The target is a polymerase nucleotidyl transferase domain-containing protein from Pseudomonadota: MKPSLLLQSRKKEILAVFGKYPLICNPRVFGSVSRGDDTENSDIDLLVDAKTGTTLLDLGGLQEELQKLLGIKVDLLTPDDISAHFRDKVLTEAVAL

The starting binder is a nanobody (VHH): QVQLVESGGGLVQAGGSLRLSCAASGAISRFAEMTWFRQAPGKEREFVAAVMISLGYTTYLPSVKGRFTISRDNAKNTVYLQMSSLKPEDTAVYYCGGSRRGSRGDDDSPDYWGQGTQVTVSS

Folding the sequences together gives this model.
Amino acid sequence: MKPSLLLQSRKKEILAVFGKYPLICNPRVFGSVSRGDDTENSDIDLLVDAKTGTTLLDLGGLQEELQKLLGIKVDLLTPDDISAHFRDKVLTEAVAL
Amino acid sequence: QVQLVESGGGLVQAGGSLRLSCAASGAISRFAEMTWFRQAPGKEREFVAAVMISLGYTTYLPSVKGRFTISRDNAKNTVYLQMSSLKPEDTAVYYCGGSRRGSRGDDDSPDYWGQGTQVTVSS
């Protein structure tokens, strides 16, 4: 199943997982899913905002839980994880879940 | 330890084309991005182009956009800079740089640099 269809069909479950991490918000997709050219082999690229106090354990835990839920590799990034060369392009391309 | 080696520079007339290559001694999939910079004598080093290795996003210095194309070949561990419609102001030493994944910080400078290749555009 394409990641784009999976995200759409399991949206409520995904949002419930995000609810466990109150300092992590504003989930968006970018990459092939946001462009509409994803395939069954595509990863899911997610962009989130992390409030002050968010730890690497929080981000890693959320990423792991989403991968377990969806059965697809999930790359979870914050804007600060993206180099300045590409940050604006990724932010412009990203689409809200 | 990764080494980067640029090649493909030379002398070319204005309006001409060159293709620069940056060969890495190891897998370029280890990098988050690879970048071309240039430096003319007596001037500051200037960003030219970058490619996000995992996703293929590209960005360019505005003055070269539409004339230069950065690309990657993961199988050959090589990044290219296709340069066309060259102008005398493009004359510089061109450097390839690589930035590793997981480098947390506010520094946009590459972690690894090549030795550079000279491009000279005559009028």

The nanobody begins against the target's H85 and F86 loop, with CDR2 reaching toward F30 and D45 and the helical residues K89, V90 and E93. Numbering runs sequentially along each chain, without an antibody scheme. All structures and effects on binding come from computer prediction, not laboratory measurement. Each mutant is compared with the baseline, the best design up to that point.

## Mutant 1

With E33P in CDR1 and L55S in CDR2, predicted affinity falls. E33 hydrogen-bonds to target S83 and H85, while L55 rests against target F30 and D45. The mutant has no reliable placement. Losing either the hydrogen-bonding carboxylate or leucine's greasy surface could be responsible.

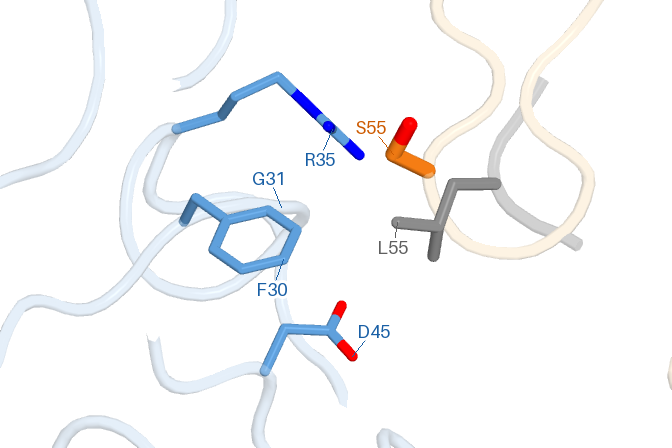
L55S near target F30 and D45, with the old side chain gray, the new one orange and target residues blue. The close-ups each come from a single predicted structure, whose polar contacts are dashed; the text goes by what most predictions agree on, which may be fewer bonds.

## Mutant 2

Y57V in CDR2 and D108L in CDR3 make a poorer predicted binder, with an uncertain pose. Y57 lies against target F86, K89 and V90 and hydrogen-bonds to E93 and the G31 backbone, whereas D108 only grazes the target. Valine's short reach and missing hydroxyl are plausible causes, though untested alone.

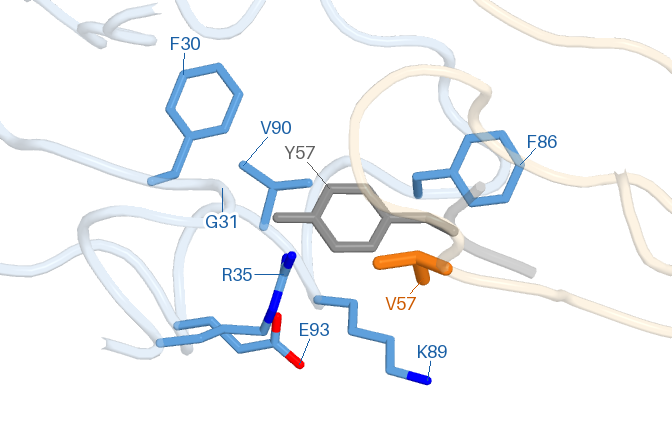
Y57V with target G31, F86, K89, V90 and E93.

## Mutant 3

Predicted affinity falls when E33Q is paired with A50Y in CDR2. The model cannot dock this mutant convincingly. Glutamine removes the charge beside target S83 and H85, and tyrosine may crowd the spot where little A50 meets target H85 and F86.

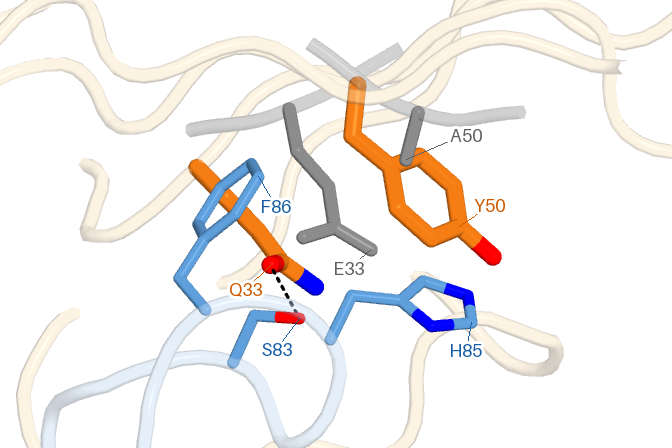
E33Q and A50Y beside target S83, H85 and F86.

## Mutant 4

T58W, alone in CDR2, gives a poorer predicted binder. T58 hydrogen-bonds to target K89 through its backbone, which tryptophan could also do in principle. Yet no dependable pose emerges, so the bulky ring may disturb the local shape.

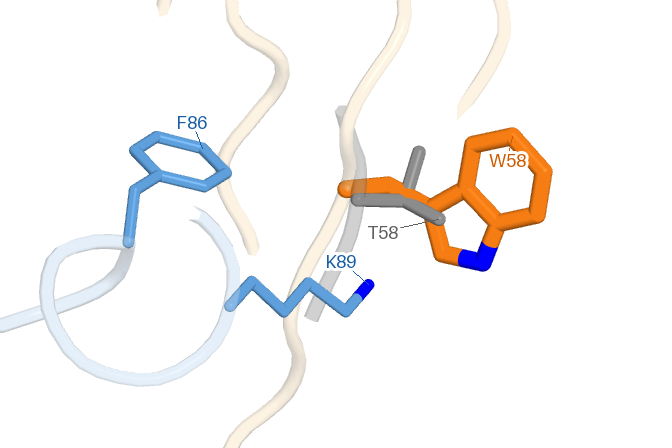
T58W near target F86 and K89.

## Mutant 5

Combining T35I in CDR1 with A50L, predicted affinity falls, and the placement is unreliable. T35 has no consistent target contact. A second larger residue at binder position 50 suggests limited room against target H85 and F86, although neither was tried alone.

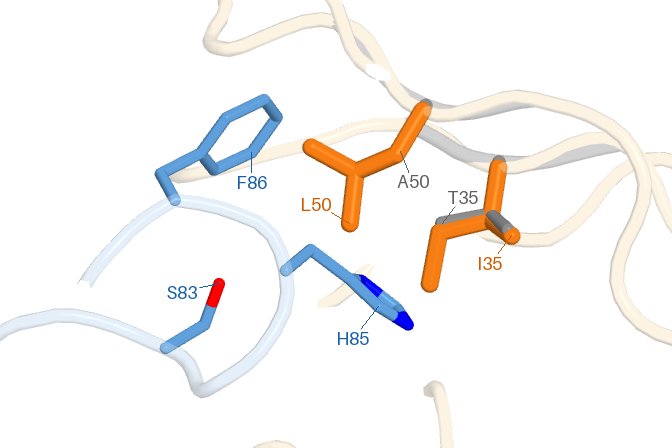
A50L and T35I laid onto the baseline pose, near target S83, H85 and F86.

## Mutant 6

The mutant carrying V51P in CDR2 and D108V is a poorer predicted binder. V51 only brushes target F86, as D108 does target A84 and H85, so these contacts hardly explain the uncertain pose. Proline might distort the backbone leading into the CDR2 loop.

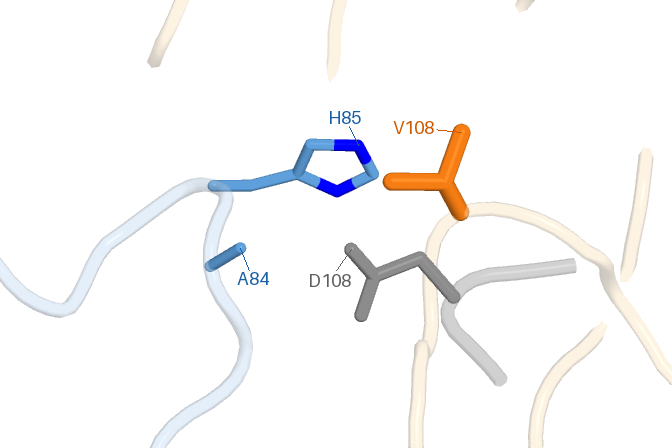
D108V laid onto the baseline pose, beside target A84 and H85.

## Mutant 7

T59V in CDR2 with D108E leaves predicted affinity about level. Valine, shaped much like threonine, keeps the contact with target H85 and F86, and E108 stays as peripheral as D108. The threonine hydroxyl appears dispensable.

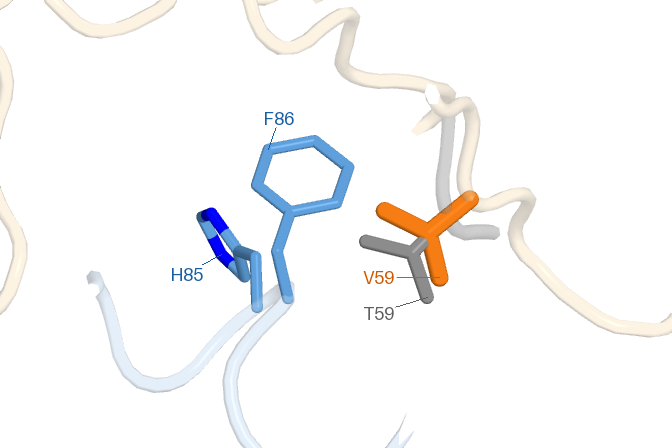
T59V against target H85 and F86.

## Mutant 8

With D108Y alone, predicted affinity is essentially unchanged. The ring settles against target A84 and H85, which aspartate only skims, but the added contact brings no evident benefit. The starting design remains the baseline.

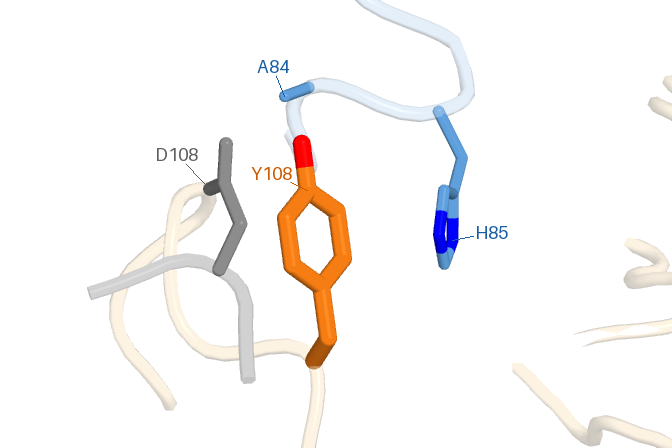
D108Y beside target A84 and H85.

## Mutant 9

L55P together with R104K in CDR3 makes a better predicted binder. Where leucine meets target F30 and D45, proline meets F30 and G31. R104 has only faint contact with target L56 and D81, and K104 has no steady partner. Proline may stiffen CDR2 in a suitable shape, but its share of the gain is unresolved. Both replacements enter the baseline.

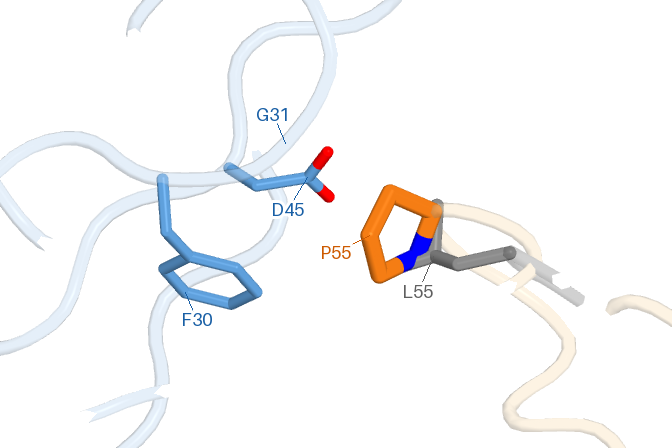
L55P with target F30, G31 and D45.

## Mutant 10

Predicted affinity rises with M52L in CDR2 and G105S in CDR3. In the current baseline M52 touches target F30, I82, F86 and V90, while leucine keeps only F86. Neither G105 nor S105 holds a target contact.

Nearby, binder E33 trades its hydrogen bond to target H85 for one to the S83 backbone, and binder S54 comes against target D75. The gain may reflect this resettling, through either replacement. Both are kept.

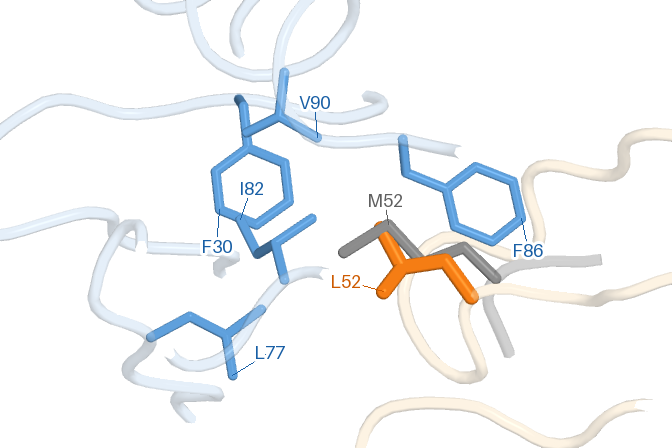
M52L among target F30, I82, F86 and V90.

## Mutant 11

On introducing P55K, predicted affinity falls sharply. Lysine forms salt bridges with target D45 and D75 but gives up proline's contact with F30 and G31. The pose shifts, and binder S54 and E33 lose their hydrogen bonds to target D45 and the S83 backbone, respectively. Complementary charge apparently cannot make up for the altered fit, even with new contacts elsewhere.

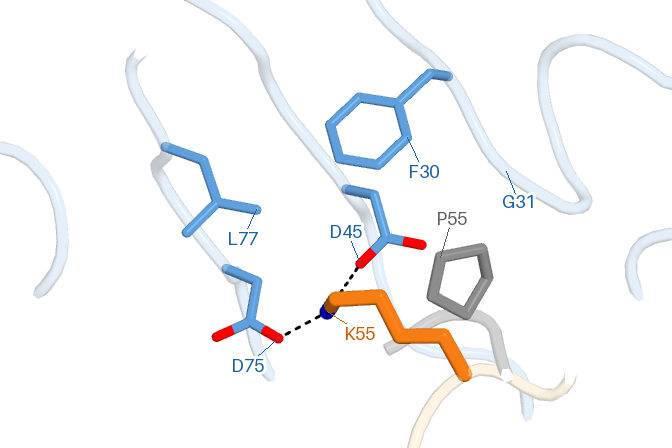
P55K near target F30, G31, D45 and D75.

## Mutant 12

G102Y in CDR3 yields a better predicted binder. Glycine offers just a backbone hydrogen bond to target D81. Tyrosine retains it, lies against target L56, L59, L76 and D81, and hydrogen-bonds to the L76 backbone. Covering this leucine-rich patch while finding a polar partner probably accounts for the gain. Y102 joins the baseline.

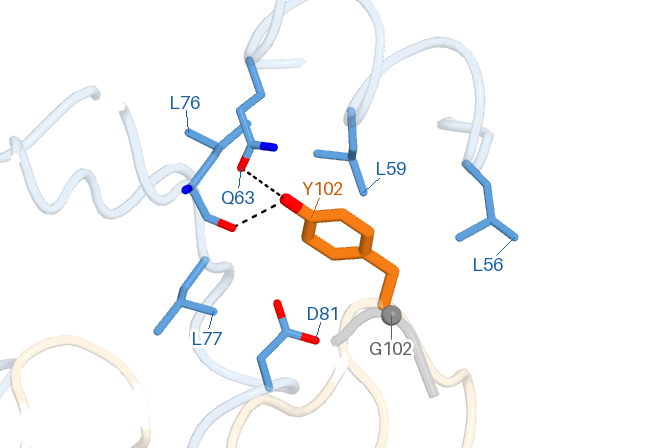
G102Y with target L56, L59, L76 and D81.

## Mutant 13

S54V and P55Y, neighbors in CDR2, produce a much poorer predicted binder that lacks a trustworthy pose. S54 hydrogen-bonds to target D45 and D75, which a valine side chain cannot do. Tyrosine also puts a large ring where compact P55 meets target F30, G31 and D45. Either could upset the fit.

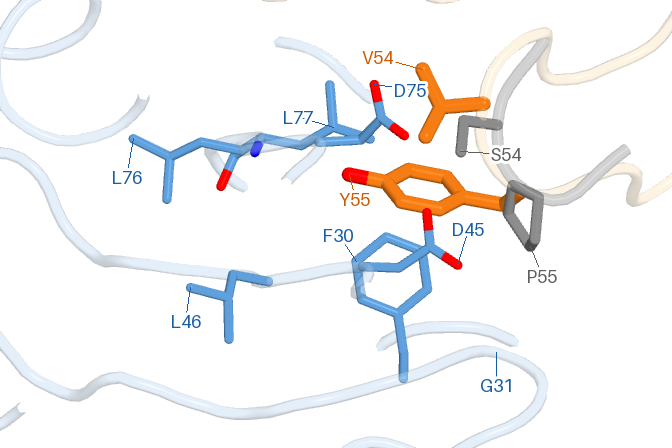
P55Y and S54V laid onto the baseline pose, near target F30, G31, D45 and D75.

## Mutant 14

With Y57L alone, predicted affinity falls steeply. Tyrosine here hydrogen-bonds to target R35 and E93 and spans F86, K89, V90 and E93, whereas leucine reaches only F86. Binder E33 and R101 also lose close contact with target S83 and L77, respectively. Hydrophobicity alone seems insufficient at this position.

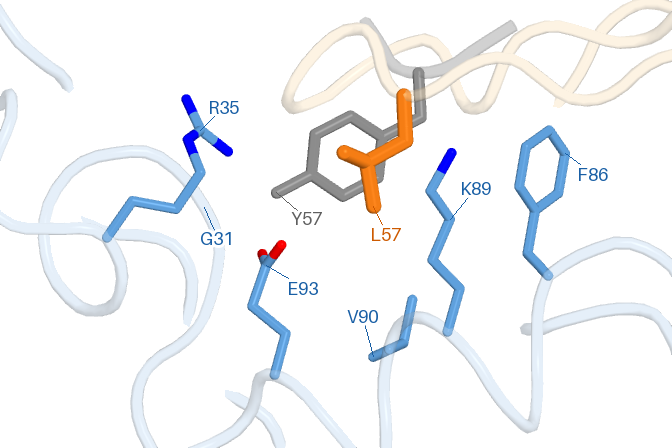
Y57L with target R35, F86, K89, V90 and E93.

## Mutant 15

R101K in CDR3 gives a far better predicted binder. Both side chains hydrogen-bond to target Q63 and lie along L77, but lysine exchanges arginine's hydrogen bond to the L76 backbone for a salt bridge with D75. The charge is unchanged, so the smaller tip presumably suits the geometry of this acidic spot. The mutant becomes the baseline.

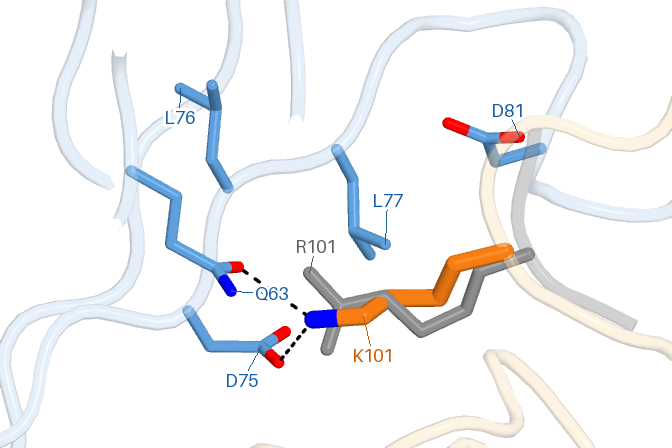
R101K with target Q63, D75, L76 and L77.

## Mutant 16

Predicted affinity falls a long way with L52F and Y102I. Phenylalanine adds target F30, I82 and V90 to leucine's contact with F86. Isoleucine only grazes target L56, Q63 and D81, losing tyrosine's hydrogen bonds and its hold on the leucine patch. Binder A32, S54 and P55 shed contacts too. Losing Y102 is a likely cause, though F52 may also displace CDR2.

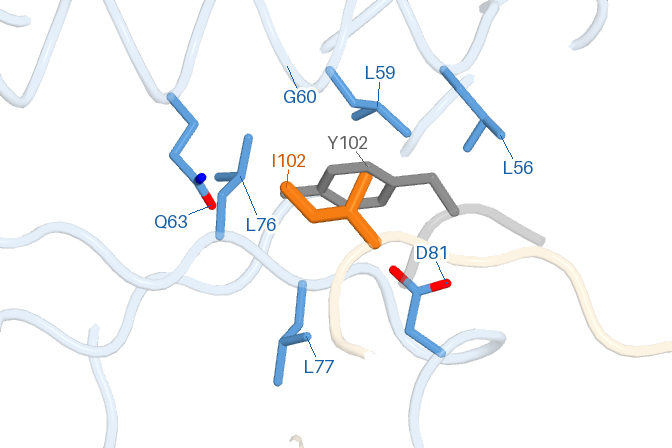
Y102I near target L56, L59, Q63, L76 and D81.

## Mutant 17

Y57E with K101I is a much poorer predicted binder, and the model finds no secure placement. Glutamate removes the ring and could bring negative charge near target E93, while isoleucine cannot keep lysine's bonds to target Q63 and D75. Their separate effects are unknown.

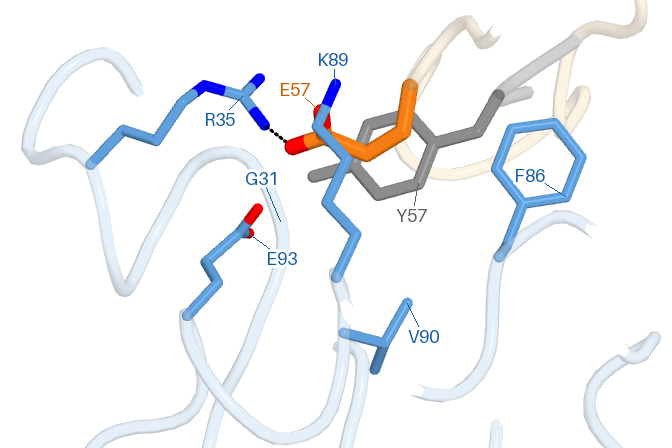
Y57E near target R35, F86, K89 and E93.

## What the target wants

The best design is mutant 15, a far better predicted binder than the start, with a confidently modelled interface. It carries M52L, L55P, R101K, G102Y, R104K and G105S.

Final sequence: QVQLVESGGGLVQAGGSLRLSCAASGAISRFAEMTWFRQAPGKEREFVAAVLISPGYTTYLPSVKGRFTISRDNAKNTVYLQMSSLKPEDTAVYYCGGSRKYSKSDDDSPDYWGQGTQVTVSS

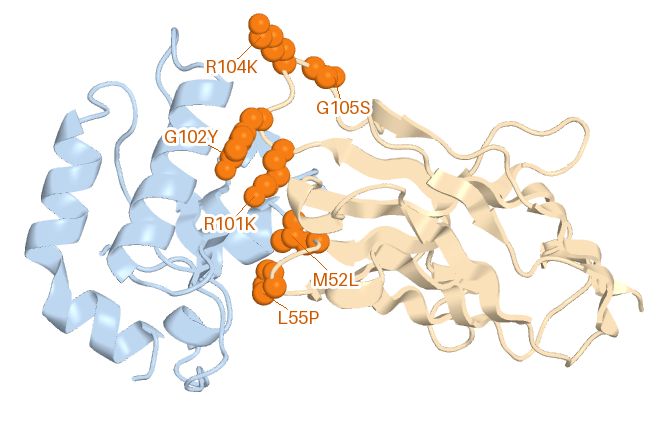
The final complex, with the target pale blue, the binder pale orange and side chains that differ from the start as orange spheres.

The predictions favor tyrosine at binder positions 57 and 102, where a ring covers nonpolar surface and a hydroxyl can reach polar partners. Y57 spans target F86, K89 and V90 and bonds to R35 and E93, while Y102 covers target L56, L59 and L76 and bonds to Q63. At binder position 101 they favor lysine, paired with target D75. Single replacements support all three choices.

Around target H85 and F86, the favored binder has nonpolar F47, small A50, moderately sized L52 and threonine or valine at 59, with E33 hydrogen-bonding to target S83. Small, polar S54 and compact P55 suit the target's F30, G31, D45 and D75 corner. Most of these preferences rest on paired replacements or contacts alone and are less certain. Binder D108 ends up in a salt bridge with target R87, so its earlier tolerance may no longer hold.

The predictions argue against aliphatic substitutes for these tyrosines, lysine at binder position 55, tryptophan at 58 and, more tentatively, bulk at 50. Extra contacts or salt bridges do not raise predicted affinity reliably, and seem to help only when the surrounding fit survives.